Mutating a minibinder against an HNH nuclease domain-containing protein

The target, an HNH nuclease domain-containing protein or one domain of it: MINKKKYVVDKDTGCWNFKGCKTKTGYGRIRVNGVHWMAHRYSLSCHLGRPIADGMVVMHLCDNPSCVNPEHLKEGTQKENIEDCISKGRATKATGKRDASKRDPSEERKAIVIRRYHKGWTATSIARYHKLSVAWVKRAIEEYLSD

The starting minibinder, 93 residues long: MKKLIEKLEERLRKSENAEAAEEAVRKLREALADRDFYRELERRMEEAEKAAESEEEADKKQIRVLLQMLMDAGFSEDTVMWLNMIFDEILNQ

Predicted structure:
């Protein structure tokens, strides 16, 4: 179980509100052995006694992004998460905060590709590891090198 | 490192194990059996121990080395996170 010192229990909702650092959108970030993780994913993994399955997201049943109560968390597919966001009206395409928060997946993916390229990884290995198109990865590397 | 794996296996035997947890341990064993991976791991762990000011700091630095190398070797972040949780519990018993 996640350490009780890391959260405060809200008696009205039953939520466990993470006390540490949070993202701009309110998701907690926990530091364990000098490494940072998303607190809600960490909490559910601890509760389940296993890793979160590859490609799954951890969804808040309570819609409180700071909550780390495993009873308020569910392991779900990305399709389920998108459908949940749409049903709750949270999935909008015009959110400038995504760009402003530097959470543009494309920019993060390019940075990761370039880091692994510098470590000697092939485009194929990078693509396989990150579930990206090999063509896309090659273009990212070519764009980087053309500078 | 052998002590850490032995404690991990002991914990799995004492609790009801999920298939994913057993798979994570199996993948870890396979990575540690790779000669080149193991040599580089030992090298980096020695560097981390020499840089540390205490045994506790050394242990944490060495765990971080292992976790990073596992991520570089293609382990999922969630598998690495779960292993980190187990290692943290082992260190604090």
């Amino acid at each position: 179980m996640i350490n009780k010192k890391k959260y405060v229990v809200d008696k009205d909702t039953g939520c466990w509100n993470f006390k540490g650092c949070k993202t701009k959108t309110g998701y907690g970030r926990i530091r364990v052995n000098g490494v940072h993780w998303m607190a809600h994913r960490y909490s559910l993994s601890c509760h389940l006694g296993r890793p979160i399955a590859d490609g799954m997201v951890v969804m808040h049943l309570c819609d409180n992004p700071s909550c780390v109560n495993p009873e308020h968390l569910k392991e779900g597919t990305q399709k389920e998460n998108i459908e949940d966001c749409i049903s709750k009206g949270r999935a909008t395409k015009a959110t400038g905060k995504r760009d402003a928060s530097k959470r543009d997946p494309s920019e993060e993916r390019k940075a990761i590709v370039i880091r692994r390229y510098h470590k000697g990884w092939t485009a194929t290995s990078i693509a396989r590891y990150h579930k990206l198109s090999v063509a896309w990865v090659k273009r990212a590397i070519e764009e980087y090198l053309s500078d | 490192m052998k002590k850490l794996i032995e404690k991990l296996e002991e914990r799995l035997r004492k609790s009801e194990n999920a298939e994913a947890a057993e798979e994570a341990v199996r993948k870890l064993r396979e990575a540690l059996a790779d000669r080149d991976f193991y040599r580089e791991l030992e090298r980096r762990m020695e560097e981390a121990e020499k840089a540390a000011e205490s045994e506790e700091e050394a242990d944490k630095k060495q765990i971080r080395v292992l976790l990073q190398m596992l991520m570089d070797a293609g382990f999922s972040e969630d598998t690495v996170m779960w292993l980190n949780m187990i290692f943290d519990e082992i260190l604090n018993q």

The site ran from the target's strand residues Val32, Val35 and Trp37, with a loop at Asn33 and Gly34, across helical Arg41, Tyr42, Ser45 and Cys46, to a loop spanning Gly49 to Asp54. The binder laid helix 5 across this surface, with helix 4 beside target Asn33 and helix 2 beside target Arg50.

All structures and effects on binding here are a computer model's informed guesses, not measurements. Each step mutated the template, meaning the best design so far.

Step 1 was W82E, in helix 5, and its predicted effect on binding was strongly negative. Binder Trp82 had rested against target Gly49, Arg50 and Pro51, hydrogen bonding to the Gly49 backbone. The glutamate variant could not be placed reliably. A small charged group was probably a poor substitute for a broad ring, even near an arginine.

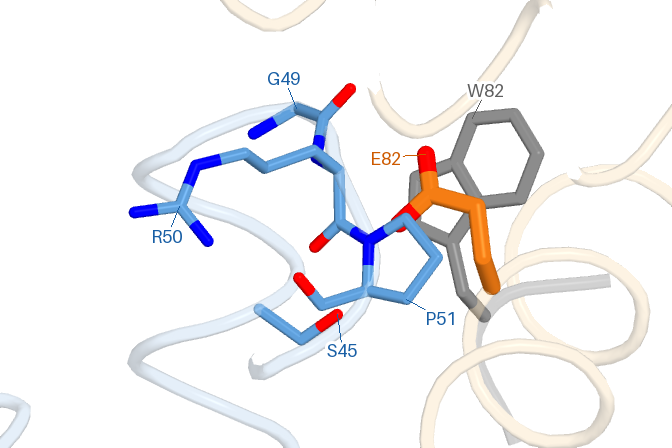
W82E laid onto the earlier pose, with the old side chain gray, the new one orange, and target Ser45, Gly49, Arg50 and Pro51 blue. In every panel, a dashed line is a polar contact in that particular model; some don't hold up in repeat predictions, and the text doesn't count them.

Step 2 combined M81I and W82F. With both present, the binder's hold was expected to loosen. Binder Met81 had lain against target Trp37, Arg41 and Tyr42, so two neighboring contact points changed at once. No dependable pose emerged, and this step alone could not apportion the loss.

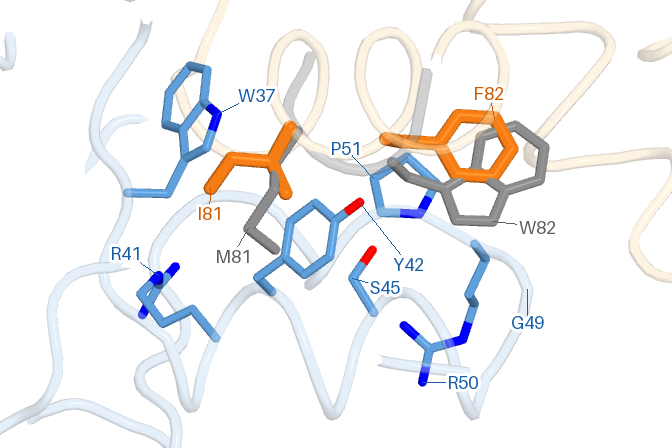
M81I and W82F with target Trp37, Arg41, Tyr42 and Gly49 to Pro51.

Step 3 made N84L, in helix 5: predicted binding went down. Binder Asn84 had touched target Val32 and Trp37 while hydrogen bonding to Asn33 and the Val32 backbone. Leucine is similar in size, but its side chain cannot form those bonds, which may explain why its pose was uncertain.

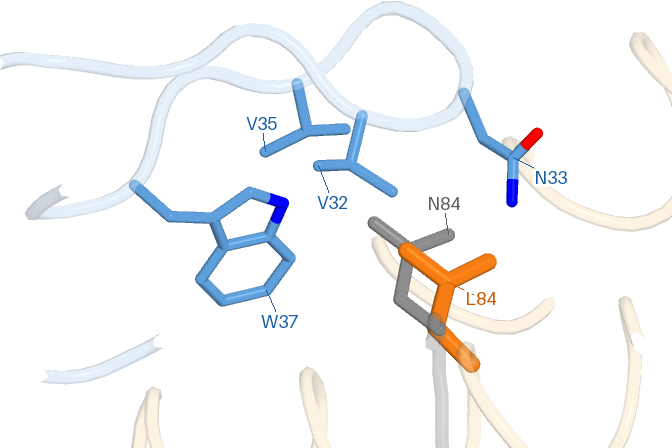
N84L with target Val32, Asn33, Val35 and Trp37.

With A18G and K60Q in step 4, the binder was predicted to bind much as before. Its loop position 18 had no steady target contact either way, and position 60, in helix 4, only grazed target Asn33 as lysine or glutamine. Binder Arg64 stopped packing against that asparagine at no evident cost. The template stayed unchanged.

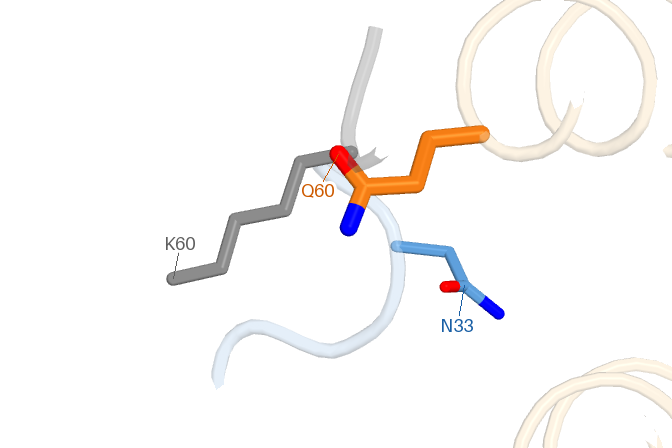
K60Q with target Asn33.

Once N84Y was introduced in step 5, the modelled binder held the target more loosely. Its placement became unclear. Tyrosine can hydrogen bond, but its hydroxyl lies far beyond the reach of an asparagine amide, and probably could not reproduce the bonds to target Val32 and Asn33.

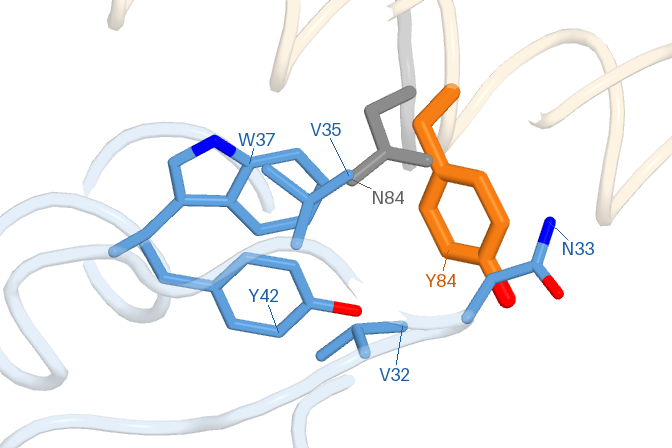
N84Y with target Val32, Asn33, Val35, Trp37 and Tyr42.

Step 6 paired K60Y with M81I, and the computed effect on binding was strongly negative. A bulky ring replaced the lysine near target Asn33, while a branched side chain replaced the methionine against target Trp37, Arg41 and Tyr42. Either could have hurt, and there was no trustworthy pose to consult.

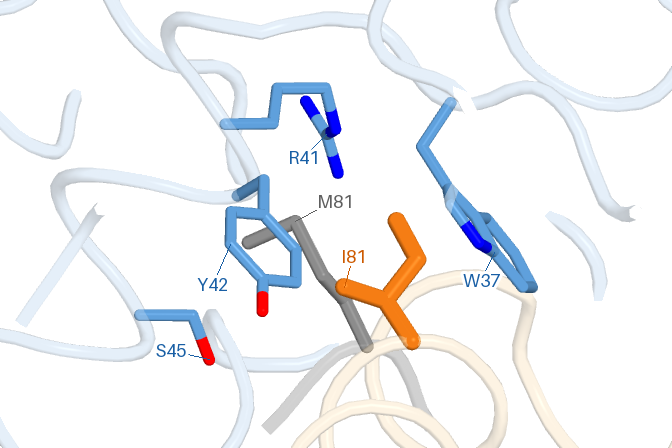
M81I with target Trp37, Arg41, Tyr42 and Ser45.

Step 7 introduced M81H, which was predicted to loosen the binder's hold. The variant found no convincing position on the target. Flexible, nonpolar methionine can mold itself to the rings of target Trp37 and Tyr42, whereas a rigid, polar imidazole presumably fitted them less well.

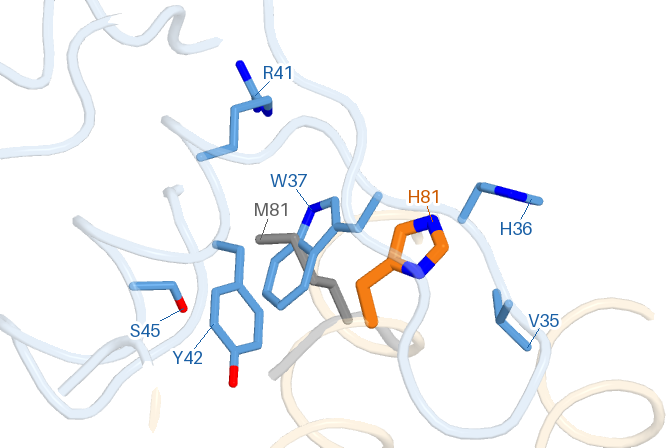
M81H with target Trp37, Arg41, Tyr42 and their neighbors.

Step 8 made W82F alone: predicted binding went up. Binder Phe82 kept the contacts with target Gly49, Arg50 and Pro51 without tryptophan's hydrogen bond, suggesting that the fit of the ring mattered more than that bond. Elsewhere, binder Asn17 gained a hydrogen bond to the backbone of target Leu48, while binder Arg64 lost its bond to the target Asn33 backbone and came near the like charge of target Arg31. This variant became the template, and it pointed to M81I as the likely liability in step 2.

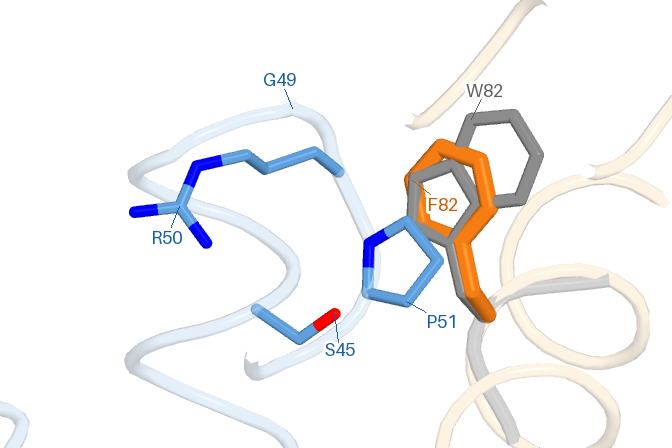
W82F with target Ser45, Gly49, Arg50 and Pro51.

With A21S and F82M in step 9, the binder was expected to bind far less avidly. Its Ala21, in helix 2, had no steady target contact in this template, and the variant gave no reliable pose. Losing the flat ring against target Gly49 to Pro51 was a plausible cause, though serine might also have weakened helix 2.

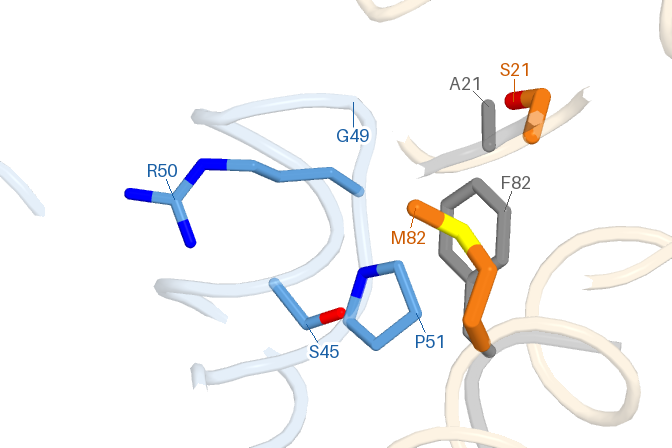
A21S and F82M laid onto the earlier pose, with target Ser45 and Gly49 to Pro51.

Once M81W was made in step 10, the modelled binder bound much more loosely. It could no longer be positioned with confidence. Tryptophan is hydrophobic too, but its double ring was probably too bulky for the space beside target Trp37, Arg41 and Tyr42.

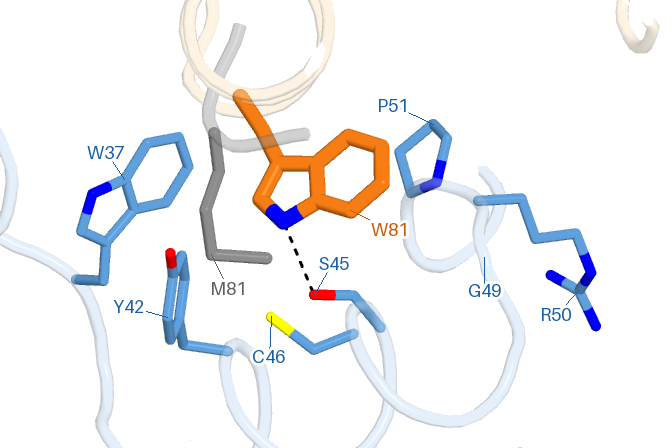
M81W with target Trp37, Tyr42, Ser45, Cys46 and Gly49 to Pro51.

Step 11 was F82H, and its predicted effect on binding was strongly negative. Histidine kept a flat ring, yet the pose became uncertain. Aromatic shape alone therefore seemed insufficient against target Gly49, Arg50 and Pro51, which apparently favored a larger, less polar face.

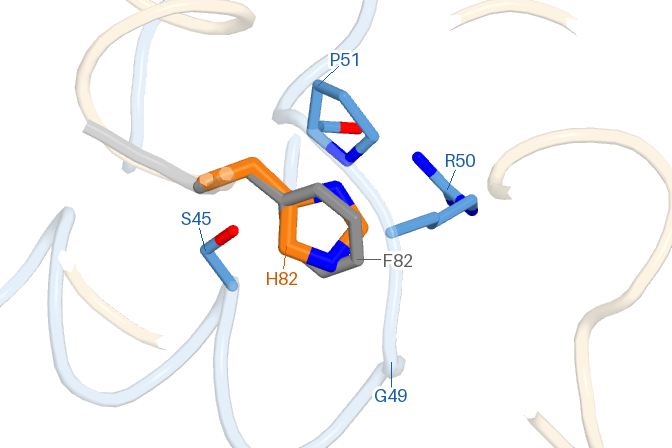
F82H laid onto the earlier pose, with target Ser45 and Gly49 to Pro51.

Step 12 introduced L91I, near the end of helix 5, and the binder's hold was predicted to tighten. Both side chains merely brushed target Asn33, and binder Asn17 lost its hydrogen bond to target Leu48, so the contacts did not explain the gain. L91I joined W82F in the template.

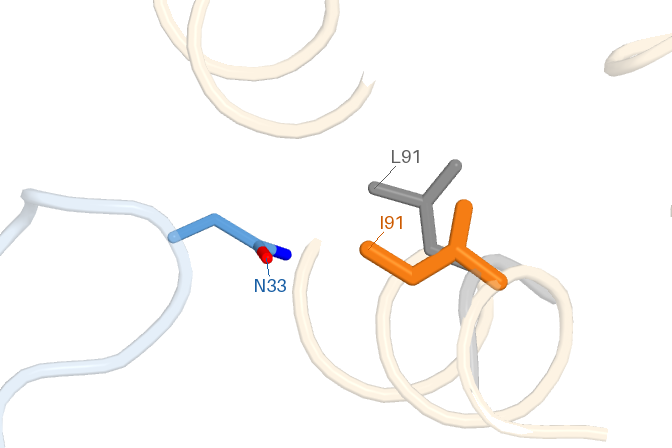
L91I with target Asn33.

Step 13 combined D78Y and F82L: computed binding went down sharply. Binder Asp78, in helix 5, had formed a salt bridge with target Arg41 and touched Ile52. Tyrosine instead met target Pro51 and Ala53, with a backbone hydrogen bond to Asp54, while binder Leu82 retained only Pro51. The pose shifted, and binder Glu77 took over the bridge to Arg41, but binder Met81 lost that arginine and binder Asn84 lost its bond to target Val32. The new contacts apparently did not compensate, though neither mutation could be blamed alone.

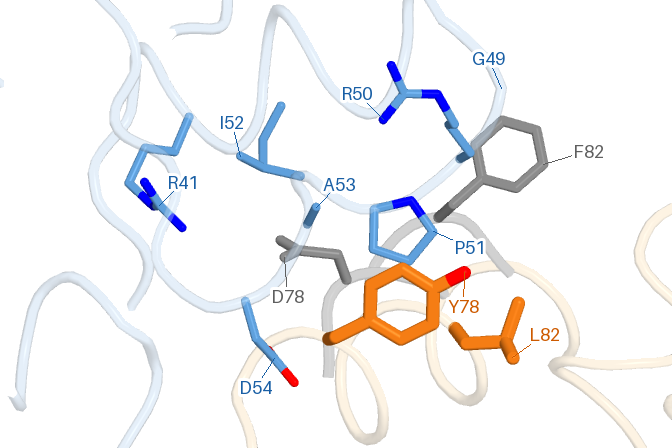
D78Y and F82L with target Arg41 and Gly49 to Asp54.

With I63A in step 14, the binder was predicted to bind far less avidly. Its Ile63, in helix 4, had leaned on target Asn33, whereas alanine made no lasting contact. Trimming the side chain probably removed support at this edge of the site, despite a new contact between binder Asn17 and target Gly49.

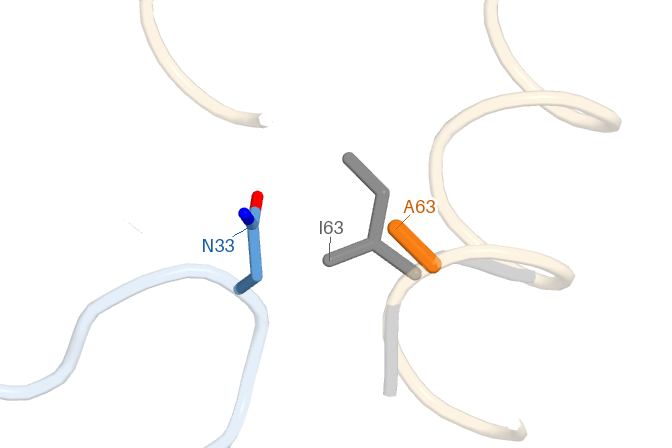
I63A with target Asn33.

Once R64H and M85I were made in step 15, the modelled binder bound more tightly. In helix 4, binder Arg64 had lain against target Gly34 and Val35; histidine kept Gly34 and hydrogen bonded to the Asn33 backbone. Being mostly uncharged, it may also have eased repulsion from target Arg31. In helix 5, binder Ile85 kept methionine's contacts with target Tyr42 and Cys46 and added Ser45. Binder Met71 also reached target Val35. Both mutations entered the template, their separate contributions unknown.

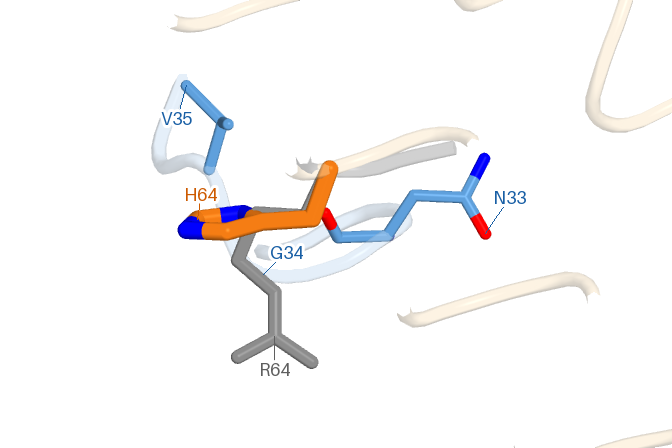
R64H with target Asn33, Gly34 and Val35.

Step 16 was E77A, in helix 5, and its predicted effect on binding was about neutral. Binder Glu77 had rested on target Trp37, which alanine scarcely reached, and binder Asn84 also lost touch with that ring. These contacts seemed to contribute little. The template kept its glutamate.

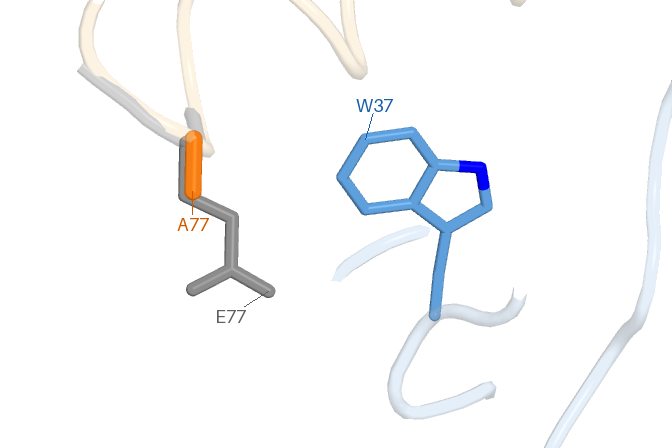
E77A with target Trp37.

Step 17 introduced I63V, and the binder's grip was expected to stay about the same. Valine still pressed against target Asn33, and binder His64 gained packing there. Unlike alanine, a branched side chain just one carbon smaller than isoleucine apparently supplied enough bulk. The mutation was not carried forward.

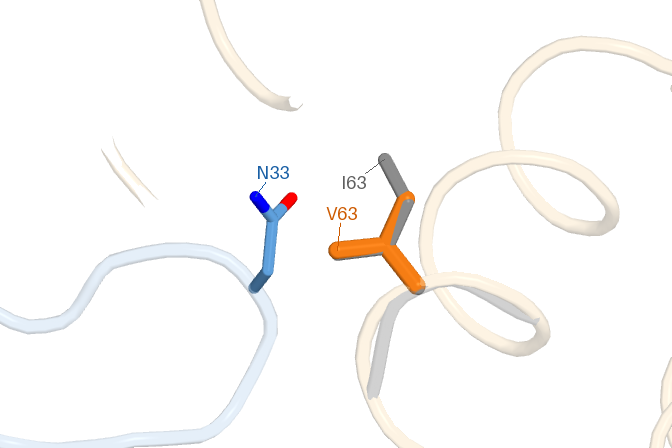
I63V with target Asn33, the old binder laid onto the new pose.

Step 18 made E77Q: predicted binding stayed roughly level. Glutamine only skimmed target Trp37. As with alanine, removing the charge and easing this contact seemed to cost little, and the template was retained.

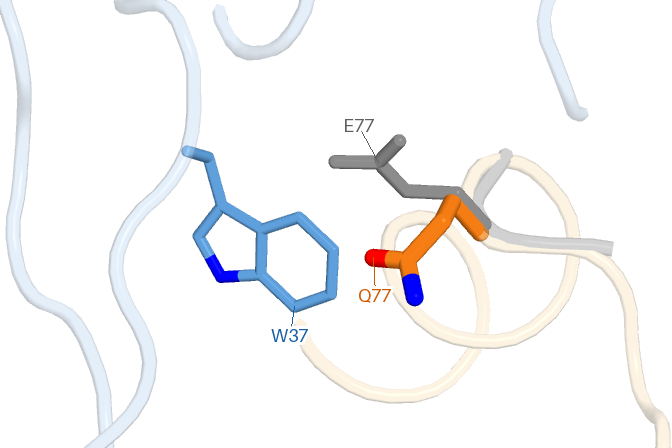
E77Q with target Trp37.

With M81I alone in step 19, the binder was predicted to bind less avidly. Isoleucine kept target Trp37 and Tyr42 but no longer reached Arg41, and binder Met71 lost target Val35. The shorter, branched side chain probably could not span the same surface, so methionine stayed.

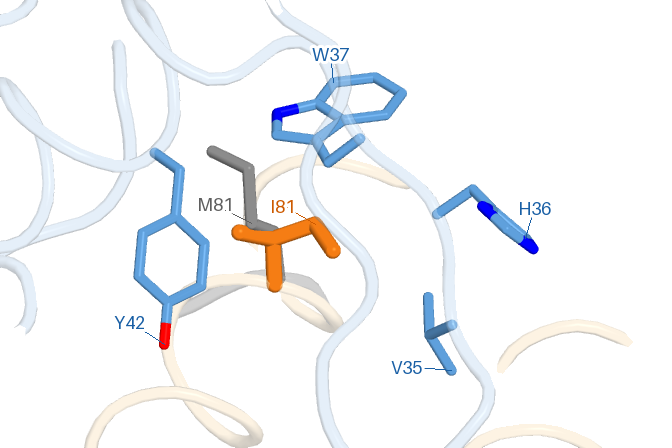
M81I with target Val35, His36, Trp37 and Tyr42, the old binder laid onto the new pose.

The best design was the template from step 15, carrying R64H, W82F, M85I and L91I. It was predicted to bind far better than the starting design, and its interface was modelled with confidence.

Its sequence: MKKLIEKLEERLRKSENAEAAEEAVRKLREALADRDFYRELERRMEEAEKAAESEEEADKKQIHVLLQMLMDAGFSEDTVMFLNIIFDEIINQ

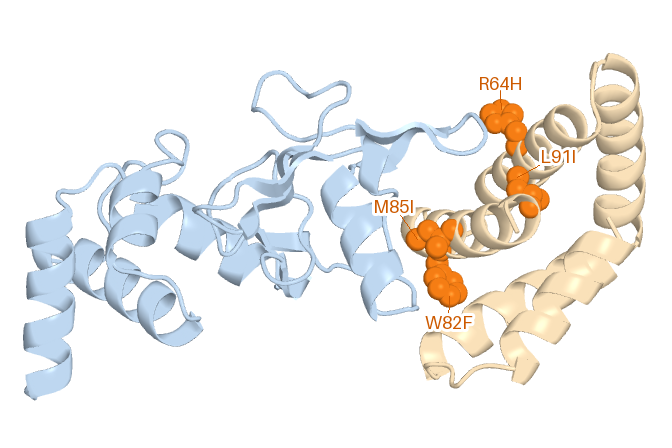
The whole final complex, with the target pale blue, the binder pale orange, and side chains that differ from the start as orange spheres.

For this target, the predictions favored an interface carried by binder helix 5. Position 81 did best with long, flexible methionine against target Trp37, Arg41 and Tyr42. Position 82 suited a nonpolar aromatic ring against target Gly49 to Pro51, with phenylalanine ahead of tryptophan. Position 84 suited asparagine, whose short amide could bond to target Val32 and Asn33. Binder Asp78 opposite target Arg41 looked worth keeping, although it was never changed alone.

In helix 4, the predictions favored isoleucine or valine at position 63, against target Asn33. Binder His64 and Ile85 were favored as a pair and Ile91 for no visible reason, while position 77 accepted glutamate, glutamine or alanine. They argued against branching or rings at 81, glutamate or histidine at 82, leucine or tyrosine at 84, and alanine at 63. Methionine and leucine at 82 also looked unfavorable, though each appeared only alongside another mutation.